# Side-chain edits in a minibinder against a rosid glutathione transferase

The target is a glutathione transferase from rosids.

Target sequence: MEETSLLSEDLYERAMACFWAKFGDDKVVTSIFQGFFLKEGKRKRKAMVEAMKHLQFLEDKLKGKRLFGGERIGFVDLALGWLANFISIFEEVVGLKIVDEDKFPLLSEWMKEFSDSPIIKDNWPPQDKMIAKFHALYDATIAAAATSK

Starting binder sequence: PSEEEIEELAQKIYNFLRESGVNVTPEEVEEKVRELVELWGKLPIAELLSKLIDYFAELVKELGKEIADELIIRLALFFTIQYKMYRFFELAQ

Computed backbone of the complex, before any changes:
Amino acid sequence: MEETSLLSEDLYERAMACFWAKFGDDKVVTSIFQGFFLKEGKRKRKAMVEAMKHLQFLEDKLKGKRLFGGERIGFVDLALGWLANFISIFEEVVGLKIVDEDKFPLLSEWMKEFSDSPIIKDNWPPQDKMIAKFHALYDATIAAAATSK
Amino acid sequence: PSEEEIEELAQKIYNFLRESGVNVTPEEVEEKVRELVELWGKLPIAELLSKLIDYFAELVKELGKEIADELIIRLALFFTIQYKMYRFFELAQ
């Protein structure tokens, strides 16, 4: 009765949802950002390896599911939803391809399913504004790297 | 979040509430959204989850489960996106 559709009242399911949301915040965000935005070098290549490992972990979690919440969008989908939009923005801004449909078929399908959902589309930030923000971020990251050398 | 992002969220929530028969003004909705931004705008995901659960219980009492559930989904989407934007720009520092 008091359970939102985003999250079960079951304590185990809530703990697991929190775990996957924190995995997204702590591991996936950092490795994806560094894999795209660091200057070329050992640190960027290591971050890319970590990003691919984290994406594989998410790919495996989607086995047998359309969404992380199963048949409808759950809290984990919202916590990881940035992947569905930001990855294509990052690939355009930086000129790298990371989420390959051949390597991550389930995650790629999830990205489409999530981003096509009406409540997500209605509430998602405009793509042109997001591209502009990340171009500015990329330019700043490149400028900072040049200064430190 | 920007003033524009706050105003857009408030407008969308107001439209949903009006269409659902809830008697509110746009100003009342915007005031509440700004309050939540002050309280929740920088929370890590685990704390945000806890706040959403507590607020859902309040909303059910006031507005019923179906309206409360849609509001919680809209709020969760907004604040998770804002937190990710914060994290990306923090990492850029």

All structures and changes in binding described here come from computation, not measurement.

## E4K + A76Y

Binder E4 forms a salt bridge with target K129, and binder A76 grazes target L78. With E4K + A76Y, computed binding is essentially unchanged, so the starting sequence remains the working design. K4 finds no steady partner, while Y76 packs against L78 and hydrogen-bonds to its backbone. The gain may offset the loss, or neither may matter much.

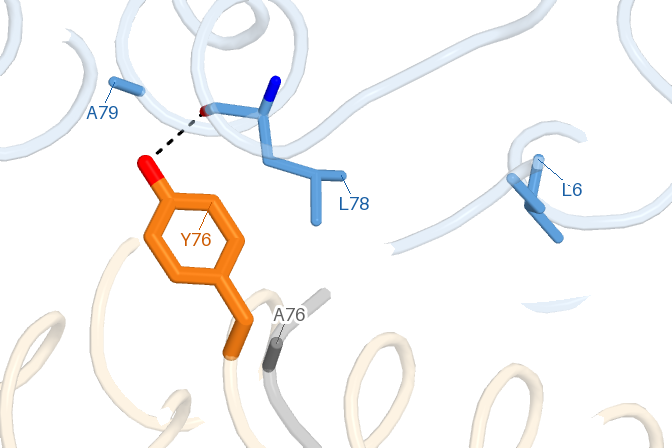
A76Y near target L6, L78 and A79, with the old side chain gray, the new one orange and target residues blue. The close-ups each come from a single predicted structure, whose polar contacts are dashed; a bond that most other predictions lack is treated as absent in the text.

## L52G + D69Q

Binder L52 lightly touches target F75, as binder D69 does target T4 and L6. This variant is predicted to bind far worse and is dropped. Neither new residue holds a target contact, and binder I45 loses most of its packing. Glycine may destabilize helix 3, which carries both 45 and 52.

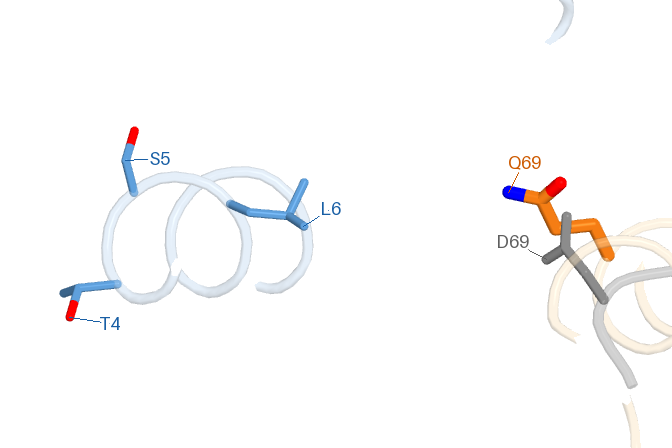
D69Q beside target T4, S5 and L6.

## L77T + K84L

In helix 4, binder L77 packs against target I120, N123 and W124, while binder K84 pairs with target D25 and rests on V29 and W82. Computed binding goes down, and the edits are discarded. T77 reaches only N123; L84 packs on W82 and F86 but cannot form the salt bridge. Either lost packing or lost charge pairing could be responsible.

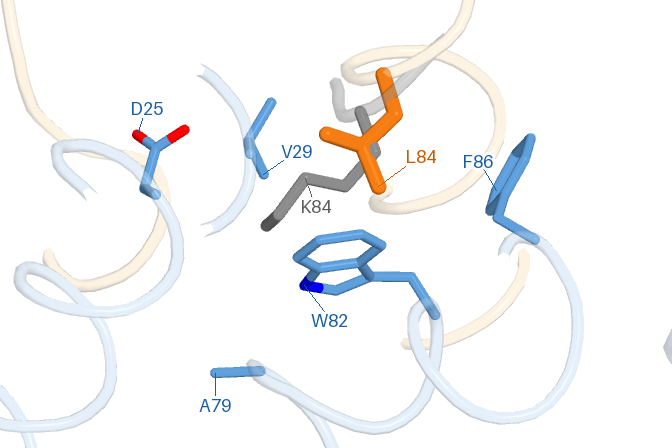
K84L among target D25, V29, W82 and F86.

## I45D + K65L

Binder I45 lies against target A21, D25, F75 and A79; binder K65 has no steady contact. The variant scores below the working design in predicted binding. L65 touches target E2, and D45 makes a backbone hydrogen bond to D25. However, D45 also gives up the nonpolar packing and brings negative charges together, a likely cost.

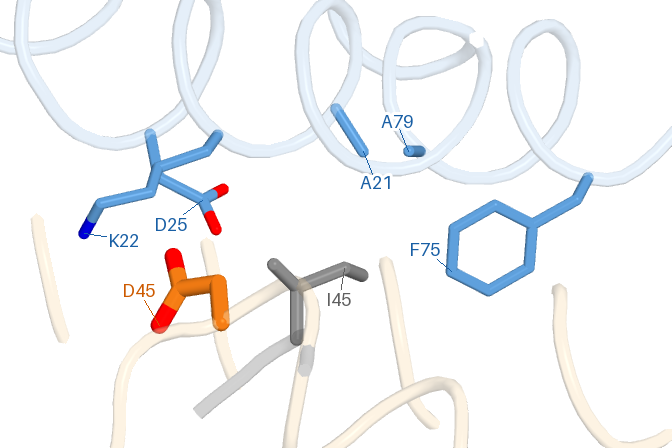
I45D near target A21, D25, F75 and A79.

## I45N + A46M

Binder I45 is replaced again, along with its neighbor A46, which only brushes target C18. The result is expected to be a much weaker binder. M46 packs on target A21, K22 and D25, but N45 scarcely reaches D25. Since asparagine is neutral, repulsion cannot explain both variants at 45; losing isoleucine's hydrophobic contact fits both.

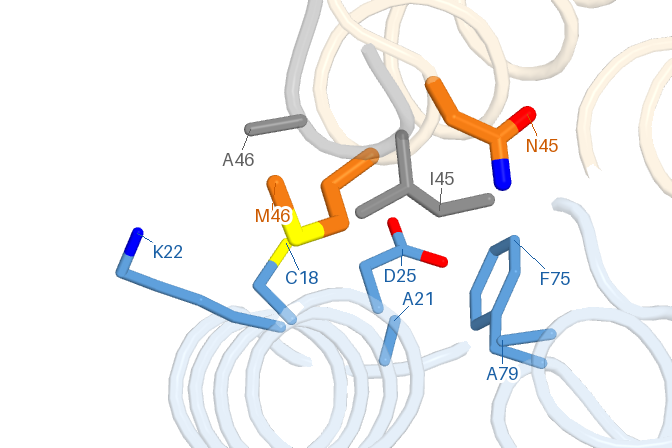
I45N + A46M with target C18, A21, K22 and D25.

## R74I + L77A

Binder R74 forms a salt bridge with target D122 and a hydrogen bond with N123, beside the patch that binder L77 covers. Predicted binding falls, and neither edit is kept. I74 merely packs on N123, which A77 hardly reaches. As with threonine, a smaller residue at 77 leaves target I120 and W124, though the missing salt bridge may matter as much.

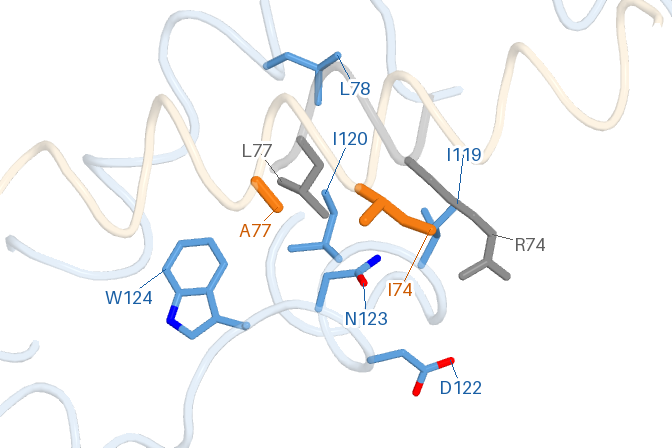
R74I + L77A facing target I120, D122, N123 and W124.

## E4Q + L91K

These edits replace binder E4, the partner of target K129, and binder L91, which sits on target V29 and F33. Computed binding drops sharply. Q4 has no steady contact, while K91 retains the packing and adds a hydrogen bond to target T30. Losing E4 was tolerated alongside A76Y, so suspicion falls on placing a charge against a hydrophobic surface at 91.

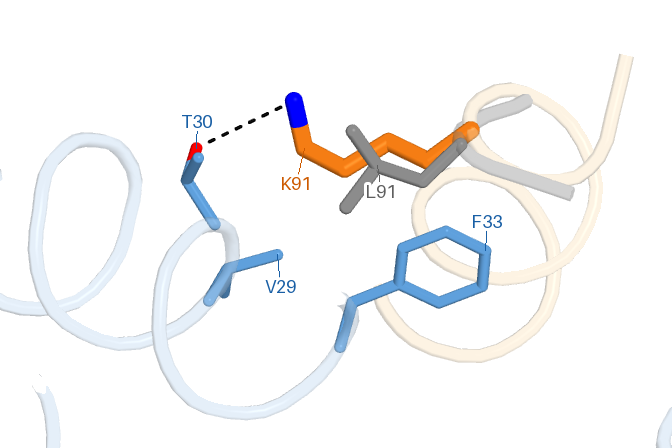
L91K against target V29, T30 and F33.

## L52P + L77F

Binder L52 skims target F75, and binder L77 covers target I120, N123 and W124. This pair is predicted to bind worse and is set aside. F77 keeps those contacts and extends to target F114, but P52 touches nothing steadily. Proline, like glycine, disfavors helices, and binder I45 again loses packing, so a disturbed helix 3 could be masking a useful aromatic ring.

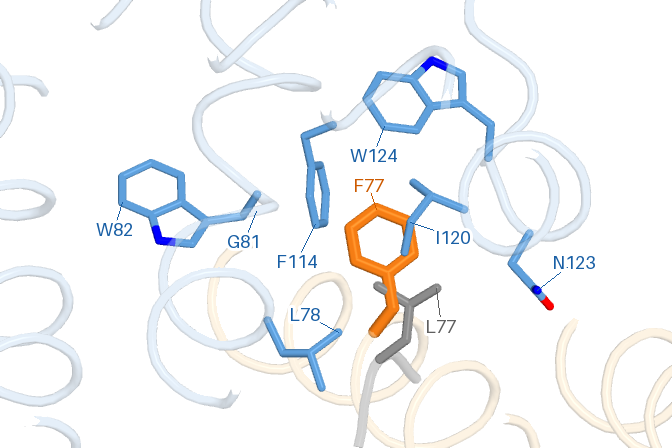
L77F among target F114, I120, N123 and W124.

## L49A + F56L

Binder L49 nestles against target L7, C18 and F75, whereas binder F56 has no steady contact. The variant scores far below the working design in modelled binding. Neither A49 nor L56 engages the target. Alanine is probably too short to fill the space leucine occupied, although F56L may contribute.

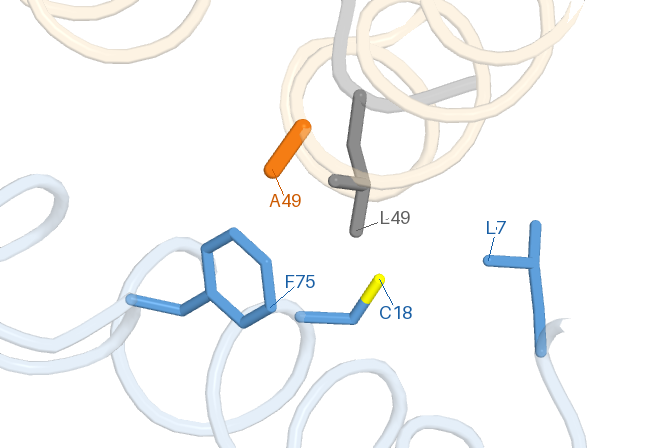
L49A with target L7, C18 and F75.

## E5W + L49F

Binder E5 pairs with target K133, and binder L49 contacts target L7, C18 and F75. A much weaker binder is expected from these edits. W5 loses the salt bridge, and F49 keeps only F75. Together with the alanine variant, this suggests that the site needs leucine's shape as well as its hydrophobicity, though neither edit at 49 stands alone.

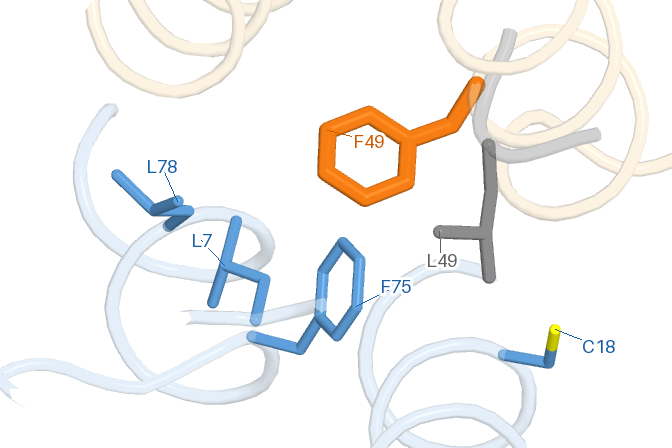
L49F near target L7, C18, F75 and L78.

## I53Q + F56D

Binder I53 packs on target L7 and R14, while binder F56 has no regular partner. Predicted binding holds about level, and the working design stays. Q53 hydrogen-bonds to R14, and D56 makes no steady contact. Both positions appear to tolerate polar residues, with the hydrogen bond perhaps replacing the lost packing.

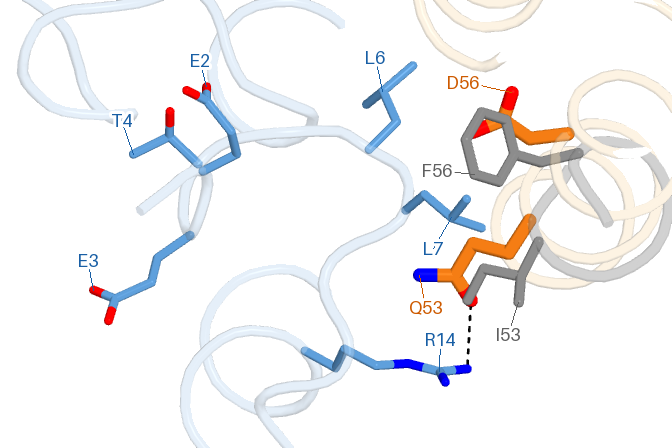
I53Q + F56D near target L6, L7 and R14.

## A76V + F88A

Binder A76 just reaches target L78, and binder F88 sits among target V29, F33, W82, F86, F90 and F134. Computed binding goes down, so both edits are left behind. V76 packs on target F75 and L78, but A88 retains only F33 and F134. Emptying this largely aromatic pocket probably costs more than valine recovers.

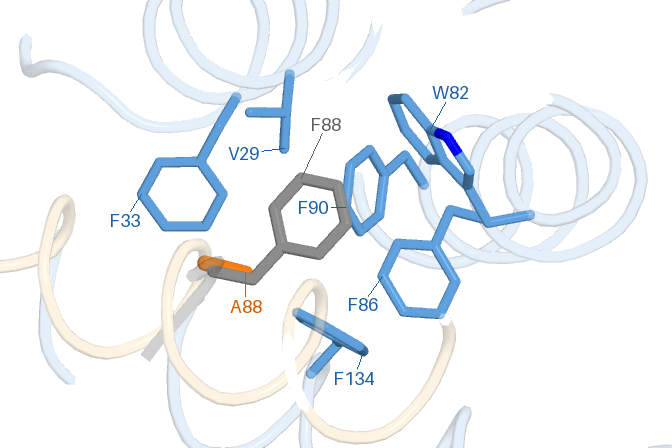
F88A among target V29, F33, W82, F86, F90 and F134.

## I53D + L77Y

Binder I53 rests on target L7 and R14, and binder L77 on target I120, N123 and W124. The variant is predicted to bind better and becomes the working design. D53 forms a salt bridge with R14 and packs on target F75. Y77 keeps leucine's contacts, adds target F114 and P125, and hydrogen-bonds to N85. Elsewhere, binder K65 now pairs with target E9. Charge complementarity and a larger ring with a hydroxyl are both plausible causes, and their shares cannot be separated.

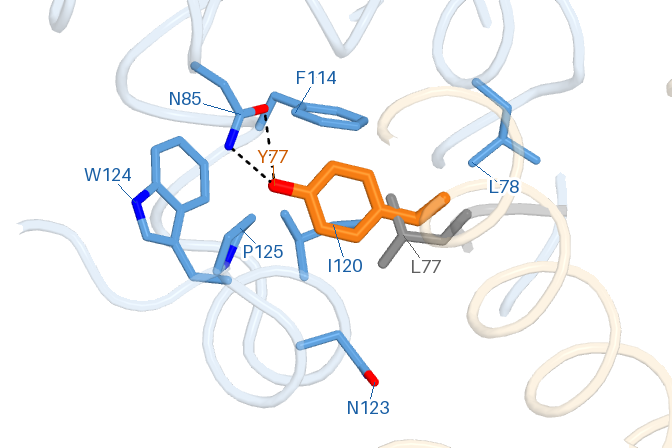
L77Y with target N85, F114, I120, N123, W124 and P125.

## E70I + L91M

Binder E70 packs against target I119, and binder L91 against target V29 and F33. Against the new working design, predicted binding declines, and the pair is not retained. I70 only grazes I119, while M91 trades V29 for T30. Hydrophobic replacements need not pack better; branched leucine may suit 91 more than the flexible chains of methionine or lysine.

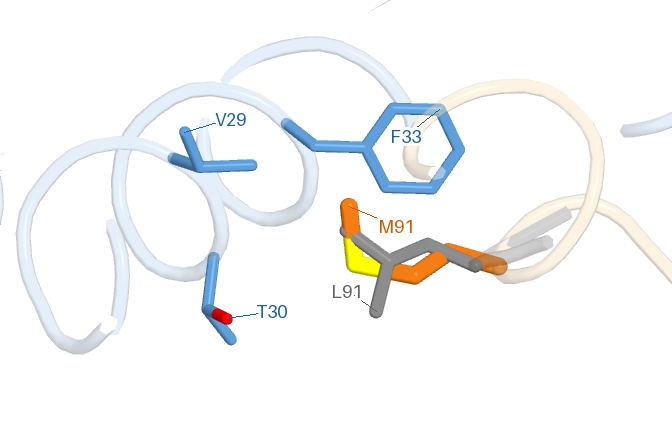
L91M beside target V29, T30 and F33.

## F56R + A57E

In the working design, binder F56 now touches target L7, while binder A57 has no steady contact. Computed binding goes up, and both edits are carried forward. The local contacts do not explain why: R56 lies near the like-charged target R14, and E57 has no steady target partner. Binder K65 shifts toward target E3, so the effect may be indirect.

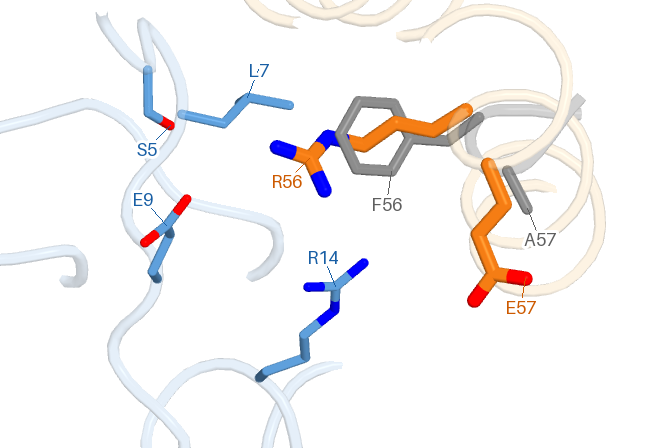
F56R + A57E near target S5, L7, E9 and R14.

## The resulting design

The best design overall carries I53D + F56R + A57E + L77Y. It is predicted to bind far better than the starting sequence, with a confidently modelled interface.

Final binder sequence: PSEEEIEELAQKIYNFLRESGVNVTPEEVEEKVRELVELWGKLPIAELLSKLDDYREELVKELGKEIADELIIRLAYFFTIQYKMYRFFELAQ

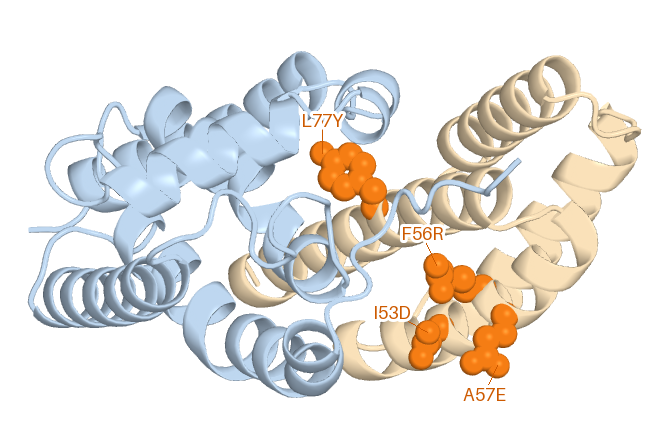
The final complex, with the target pale blue, the binder pale orange and side chains that differ from the start as orange spheres.

## What this target wants from a binder

Because every variant pairs its edits, preferences at single positions remain inferences. The predictions favor a hydrophobic face on helix 4, with binder F88 filling the pocket around target W82, F86 and F134, and binder L91 covering target V29 and F33. Binder I81 and M85, never edited, extend that face. At binder 77, they favor tyrosine, which spans target F114, I120 and W124 while hydrogen-bonding to N85. On helix 3, they favor aliphatic side chains, I45 and L49, which end up against target A79.

Complementary charges border this packing: binder D53 with target R14, binder R74 with target D122, and binder K84 and R87 with target D25. Binder 56 accepts charged residues, and the starting salt bridges from binder E4 and E5 are absent from the final model.

The predictions weigh against small residues at binder 49, 77 and 88, phenylalanine at 49, polar residues at 45, lysine at 91, removal of the charges at 74 and 84, and glycine or proline within helix 3.